The binder covers a patch of a DUF3558 domain-containing protein from Rhodococcus, where the face of a sheet meets a short glycine-rich turn and a loop rich in acidic residues. The patch offers exposed backbone, nonpolar side chains and charges of both signs.

The target sequence, which may be one domain of the protein, is: MASLGAIAAACTTDTEGDAVHEDTPVITYQPCDGIPADAVAQARIDAQAPVRENDKNPTSNSCRYLDRDRYYGVVVSARAETVQDIEKSGRFQVLSVTQIAGHRTLVSDFHGGSACTVSVDINPGILEFMIGYSELEDFKTADAACGRTLEVAKTIAPHFPDHL

The starting binder, a 65-residue minibinder with three helices, is: MSDEVSDEELEKLYDEMEELIKQPDGYQEMKKILLEKLNKSPENEEYAKKIKKLFARLHFKIMLQ

In silico complex, binder last:
């Protein structure tokens, strides 16, 4: 009795629950198009025209900006990953949880490449802001990069879409 | 001197660093190499800007991985 119900039903039959959860939703929001030039200027990340950087995966659309006053990039990505995925990932260390414009927001340090990551929960995934830190950049610590990343995200927040 | 700042030489450096960052610890090695290049010409502000822009392009790729 105990062995039969738990093994067969759990492993093979209800894995279709995963099939009905669009595990890889398509992201149609394009940050380079969706964030108005006035907001980019207000955030002072308008040193050059935004650069569209779609990665190898249709579940992510990215836009790269340059800070007006210093030579560092700000990456804004609309991704199918969720805040729960970030929390489970070994590639990030969550530093704090907050809200921006009513959206649950994770502030994390990306271990593999020295970047602050501000991940805003927007259906069906996240709108993500990243700024790197290092000896080669103006921000020397995760803490400093996160302060600026939060500032950028908050400045853009009035223009967050209802969904990605 | 001017050959070291040519667009062709910068793209070659970019390609080399792009391959490097695919390896374990490649990010740290890239930082070391680029810092050494900046230290060779500390008063060359145009070269420093170009190296920092090159680093920013590669740092972006790492952040997307």
């Amino acid at each position: 009795m105990a062995s039969l119900g738990a093994i067969a039903a759990a492993c093979t039959t209800d894995t279709e629950g995963d099939a009905v959860h669009e595990d890889t939703p398509v992201i149609t929001y394009q940050p380079c198009d969706g964030i108005p030039a006035d907001a980019v200027a207000q955030a002072r990340i308008d040193a050059q025209a935004p650069v569209r950087e779609n990665d190898k995966n249709p579940t992510s659309n990215s836009c790269r900006y340059l800070d007006r006053d210093r030579y560092y990039g700000v990456v804004v990505s609309a991704r199918a990953e969720t805040v729960q995925d970030i929390e489970k990932s070994g590639r990030f260390q969550v530093l704090s949880v907050t809200q921006i414009a009513g959206h649950r927001t994770l502030v994390s340090d990306f271990h593999g490449g020295s970047a602050c990551t501000v991940s805003v929960d927007i259906n069906p995934g996240i709108l993500e802001f990243m700024i790197g830190y290092s000896e080669l950049e103006d921000f020397k610590t995760a803490d400093a990069a996160c302060g600026r990343t939060l500032e950028v995200a908050k400045t853009i927040a009035p223009h967050f879409p209802d969904h990605l | 001197m001017s050959d070291e700042v040519s667009d062709e030489e910068l793209e070659k450096l970019y390609d080399e660093m792009e391959e490097l960052i695919k390896q374990p610890d490649g990010y740290q090695e890239m930082k070391k190499i680029l810092l050494e290049k900046l230290n060779k010409s500390p008063e060359n502000e145009e070269y420093a800007k170009k190296i920092k822009k090159l680093f920013a392009r590669l740092h972006f790729k790492i952040m997307l991985q």

Every structure here is a model, and whether a mutation strengthens, weakens or maintains binding is computed rather than measured.

At the outset, the binder's second helix lies against the target's Gly113, Ser114, Glu135 and Leu136, while its third helix reaches from the acidic loop across the sheet. Each step mutates the best design so far, called the incumbent, and is compared with it.

Step 1. Is the Tyr27Ala variant better, worse or tied with the starting design?

Result: Worse, by prediction. Tyr27, in the binder's second helix, rests against the target's Gly113 and Ser114 and forms hydrogen bonds with both. Alanine has neither the reach nor the hydroxyl group for this, and the variant has no reliable modelled placement on the target. The likely lesson is that this spot needs more than a methyl group to cover it.

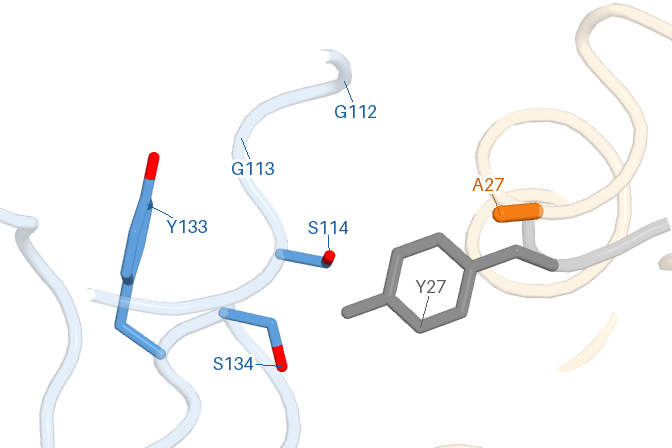
Tyr27Ala near the target's Gly112, Gly113 and Ser114, with the old side chain in gray, the new one in orange and target residues in blue. Throughout, dashed lines are the polar contacts of just the one model drawn; a bond that most other predictions lack is treated as absent in the text.

Step 2. Would Leu35Phe make the binder better?

Result: Probably not; predicted binding is worse. Leu35, further along the second helix, meets the target's Leu136. Phenylalanine is also nonpolar, but larger and flatter, and the model cannot settle on how this variant docks. Shape may therefore matter here as well as hydrophobicity.

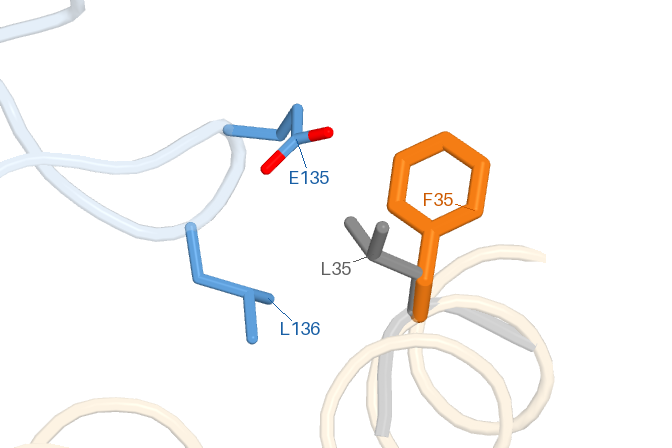
Leu35Phe beside the target's Glu135 and Leu136, with the variant laid onto the earlier design's pose.

Step 3. Where does Tyr14Phe/Ile21Val land relative to the incumbent?

Result: Below it, in the prediction. Both residues belong to the binder's first helix, and neither holds a steady contact with the target. One mutation removes a hydroxyl and the other shortens a side chain, leaving a variant whose position on the target is uncertain. The interface contacts do not explain this. The binder's own packing might be disturbed, but neither mutation can be singled out.

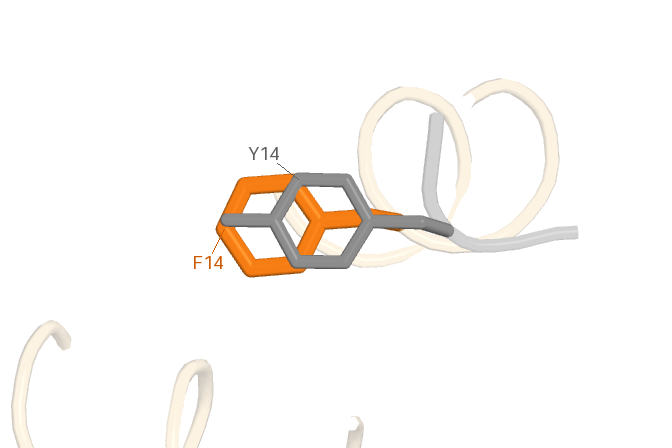
Tyr14Phe, with no target residue close enough to be drawn.

Step 4. Is binding impaired by Gln65Tyr?

Result: Yes, it is predicted to be impaired. Gln65 ends the binder chain and makes a hydrogen bond through its backbone to the target's Arg91. Tyrosine keeps the same backbone atoms, yet no dependable binding arrangement emerges. The old contact does not tell us why.

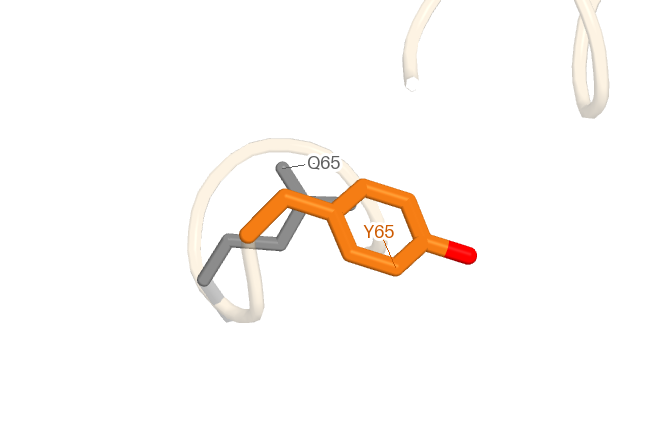
Gln65Tyr, with no target residue near enough to appear.

Step 5. Would swapping the incumbent for the His59Phe variant improve our hit?

Result: No, it is a predicted setback. His59, in the binder's third helix, hydrogen-bonds to the backbone of the target's Gly113 and Ser114, as well as to Glu137, and lies against Gly132. Phenylalanine supplies a ring without the nitrogens that donate and accept hydrogen bonds, and its complex cannot be modelled with confidence. Covering polar groups without giving them partners is costly, which plausibly accounts for the loss.

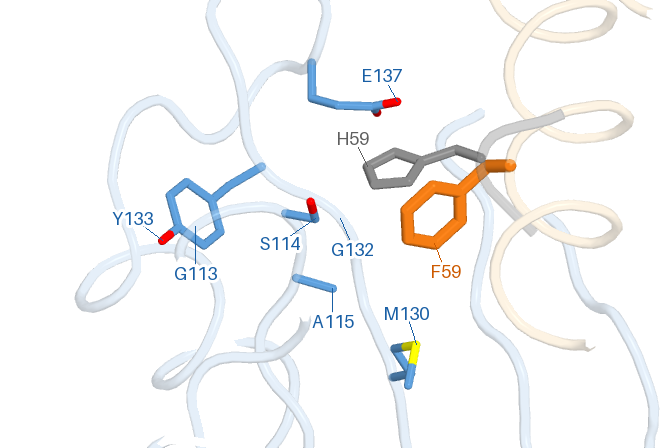
His59Phe among the target's Gly113, Ser114, Gly132 and Glu137.

Step 6. Does Leu64His count as better, worse or a tie?

Result: Worse, as computed. Leu64, at the end of the binder's third helix, only grazes the target's Glu53, Ser62, Val75, Ser77 and Arg79. Histidine might seem suited to these mostly polar neighbors, but the variant finds no convincing placement. Such light contacts explain little, though leucine may help by favoring a helix more than histidine does. The starting design remains the incumbent.

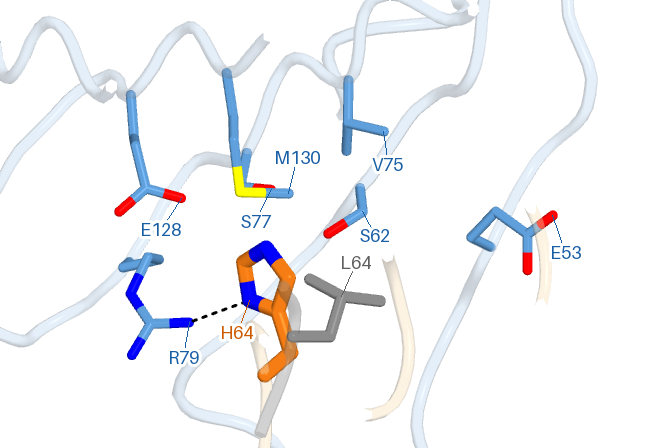
Leu64His near the target's Glu53, Ser62, Val75, Ser77 and Arg79.

Step 7. Would Ala56Lys give a better binder?

Result: Probably, yes; predicted binding improves. Ala56, in the binder's third helix, has no steady target contact. Lysine reaches the acidic loop and forms salt bridges with the target's Glu137 and Asp138, so complementary charge is the likely source of the gain.

Other contacts shift too. The binder's His59 now lies against Glu137, its Phe60 meets Gly73, and its Gln28 hydrogen-bonds to the backbone of Gly112, while its Tyr27 loses its hydrogen bonds and its contact with Gly113. Ala56Lys is carried forward.

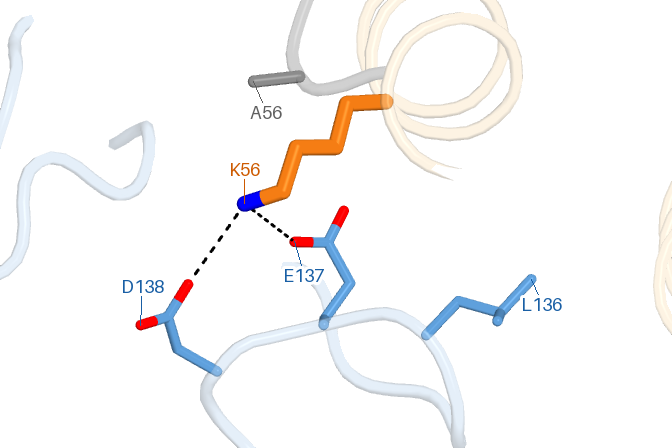
Ala56Lys beside the target's Leu136, Glu137 and Asp138.

Step 8. Where does the Phe60Ile variant stand against the incumbent?

Result: Far above it, in predicted binding. Phe60, in the binder's third helix, lies on the target's Arg64, Gly73 and Val75. The smaller isoleucine keeps only Arg64. Meanwhile the binder's Tyr27 settles onto Gly112 and Gly113 and regains its hydrogen bond to Ser114, although the bond from the binder's Gln28 disappears.

One reading is that the bulky ring hinders the rest of the binder from seating well. A residue can touch less of the target and still serve the whole interface better. Phe60Ile joins the incumbent.

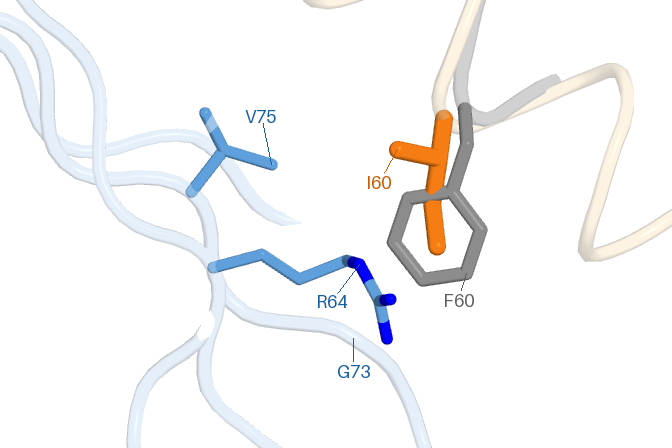
Phe60Ile against the target's Arg64, Gly73 and Val75.

Step 9. Does Asp3Lys/Tyr27Leu impair binding?

Result: Not at all; it is predicted to enhance it. Position 3, in the binder's opening loop, has no steady target contact with either side chain. Leu27 keeps the packing on the target's Gly113 and Ser114 but gives up tyrosine's contact with Gly112 and its hydrogen bond to Ser114. The binder's Leu34 also comes to rest on the target's Leu136.

That hydrogen bond thus appears dispensable when a sizeable nonpolar group covers the turn. Since the mutations arrive together, neither can claim the gain alone. Both are kept.

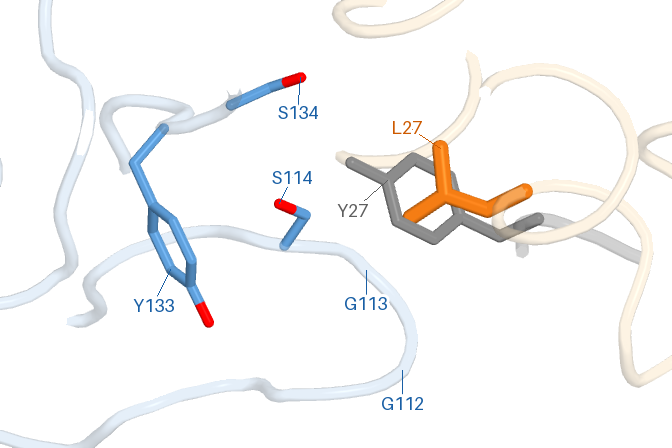
Tyr27Leu over the target's Gly112, Gly113 and Ser114.

Step 10. Would replacing the incumbent with the Lys52Arg variant be an improvement?

Result: No, it is predicted to be a lateral change. In the binder's third helix, lysine and arginine alike just brush the target's Leu136. The charge is conserved and no new partner appears, consistent with an unchanged outcome. Lys52 stays.

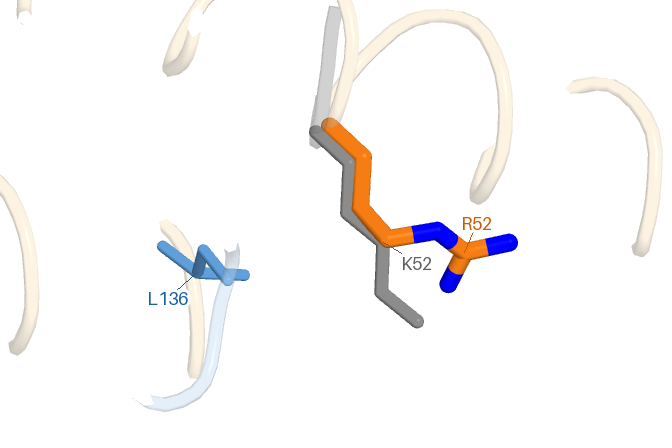
Lys52Arg near the target's Leu136.

Step 11. Is Glu4His a win, a loss or a tie?

Result: A tie, by computation. Position 4 lies in the binder's opening loop, where neither residue engages the target steadily. Removing this negative charge seems to matter little, and the mutation is not kept.

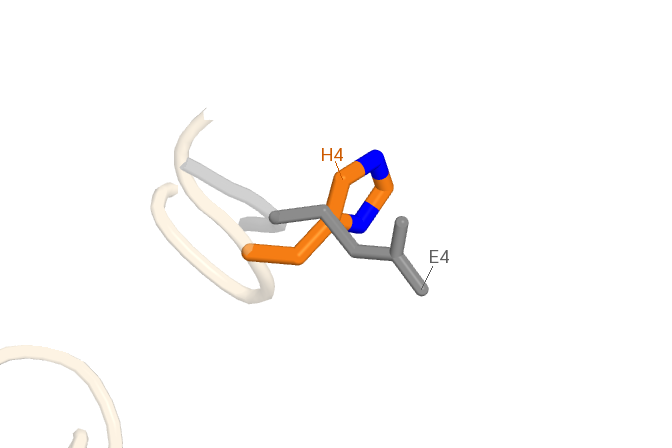
Glu4His, with no target residue within drawing range.

Step 12. Would the binder be better with Glu36Asp?

Result: Probably not; predicted binding looks unchanged. Although it follows Leu35 in the binder's second helix, position 36 makes no lasting target contact before or after the mutation. Neighbors in a helix point in different directions, and this acid can apparently be shortened without consequence. The incumbent stands.

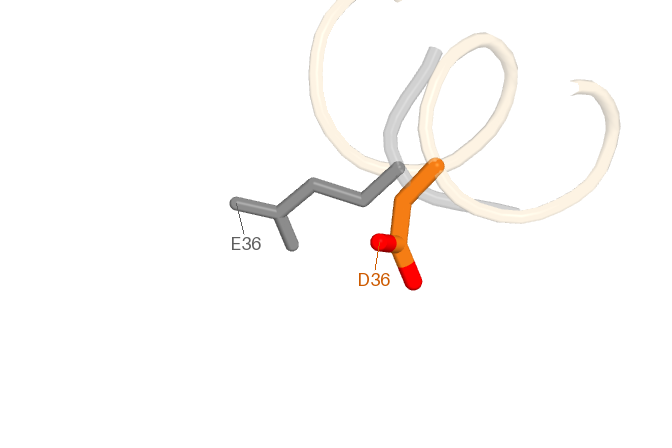
Glu36Asp, with no target residue close enough to show.

Step 13. Where does Lys52Arg/Ile62Val fall relative to the incumbent?

Result: On par, in the prediction. Both mutations are in the binder's third helix. Arg52 now presses against the target's Leu136, while Val62 skims Gly113 much as isoleucine does. The binder's Lys31 also gains a salt bridge with the target's Glu135. These added contacts bring no clear benefit, perhaps because exposed interactions compete with water. Neither mutation is adopted.

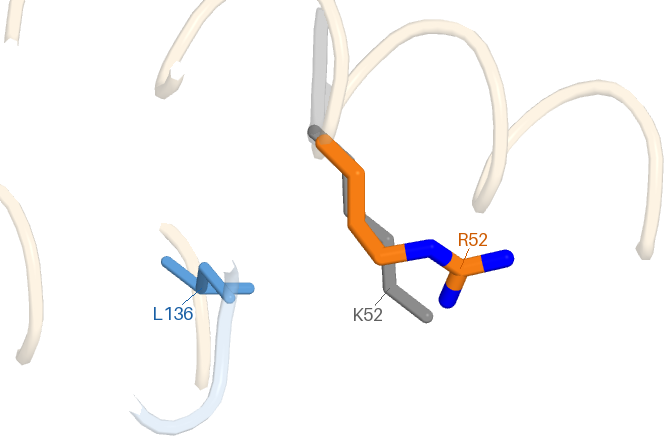
Lys52Arg, from the double mutant, beside the target's Leu136.

Step 14. Is binding weakened by Lys3Asp/Ile60Phe?

Result: Yes, according to the prediction. Both mutations restore starting residues, and the binder's position 3 again has no steady target contact. In the incumbent, Ile60 now touches the target's Arg64 and Gly73. Phenylalanine adds Val75, but the binder's Met63 loses its contacts with Val75 and Ile131.

The ring may be taking space that methionine uses better. This agrees with step 8, where position 60 changes alone, although a contribution from Lys3Asp cannot be excluded. Lys3 and Ile60 remain.

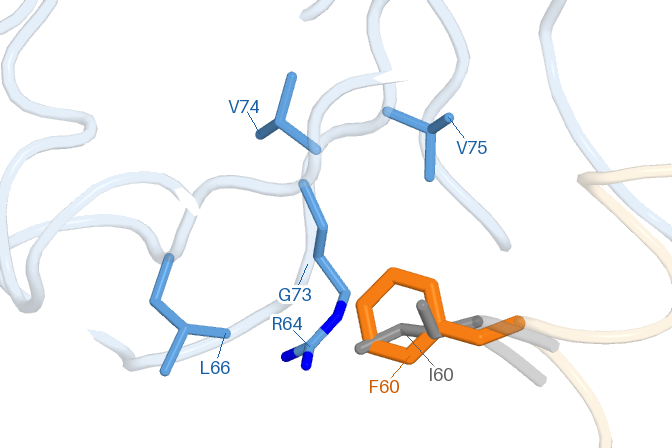
Ile60Phe near the target's Arg64, Leu66, Gly73 and Val75.

Step 15. Would trading the incumbent for the Leu27Gln variant improve our hit?

Result: No, it is a large predicted setback. The binder's Leu27 covers the target's Gly113 and Ser114, whereas glutamine makes only glancing contact with Ser114. Glutamine has enough length, but its polar amide probably favors water over this surface. Taken with alanine and tyrosine, this suggests that position 27 needs both bulk and a substantial nonpolar face.

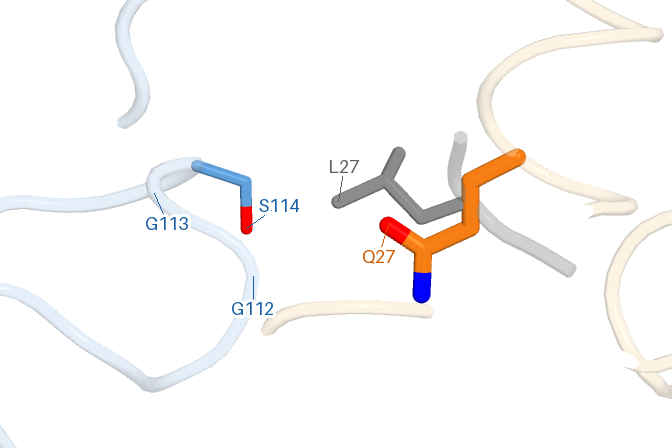
Leu27Gln beside the target's Gly112, Gly113 and Ser114.

Step 16. Does Leu35Asp come out better, worse or tied?

Result: Worse, in modelled binding. The binder's Leu35 sits against the target's Glu135 and Leu136, and aspartate holds on to neither. It removes nonpolar surface and brings a negative charge toward an acidic loop. Since phenylalanine also fares worse here, a medium-sized aliphatic side chain seems the best fit among those tried.

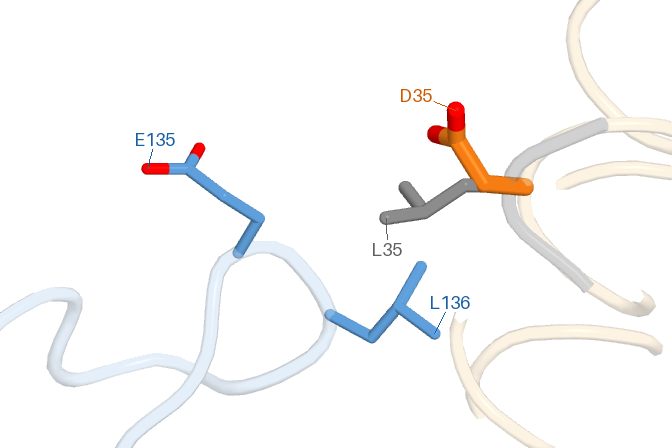
Leu35Asp near the target's Glu135 and Leu136.

The best design overall is the incumbent from step 9, carrying Asp3Lys/Tyr27Leu/Ala56Lys/Phe60Ile. It is predicted to bind far better than the start, and its interface is modelled with confidence.

Its sequence is: MSKEVSDEELEKLYDEMEELIKQPDGLQEMKKILLEKLNKSPENEEYAKKIKKLFKRLHIKIMLQ

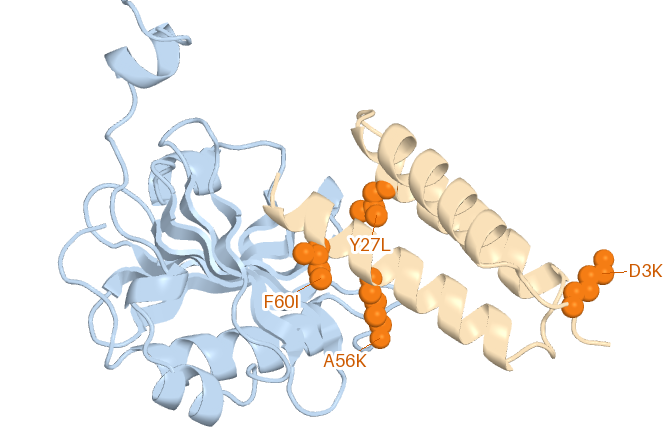
The whole final complex, with the target in pale blue, the binder in pale orange and the side chains that differ from the start as orange spheres.

For this target, the predictions favor a polar anchor with well-fitted nonpolar side chains around it. The anchor is the binder's His59, which hydrogen-bonds to the target's Gly113 and Ser114 backbone and to Glu137. Beside it, the binder's Leu27 covers the glycine-rich turn. The target's acidic loop takes a positive charge from binder Lys56, while its Leu136 is met by binder Leu34, Leu35 and Phe55. On the sheet, the models prefer a compact isoleucine at binder position 60, with Met63 reaching the target's Val75, Ala115, Met130 and Ile131, and Leu64 resting on Glu53 and Val75. Binder positions 34, 55 and 63 are never varied, so their roles are inferred from contacts alone.

The predictions argue against a tiny side chain or a polar amide at binder position 27, phenylalanine at 35, 59 or 60, an acid at 35, histidine at 64 and tyrosine at 65. They also advise care in the first helix, despite its lack of steady target contacts at the positions tried. The mutations tested at 4, 36, 52 and 62 make little predicted difference, and extra contacts are favored only when the rest of the interface benefits too.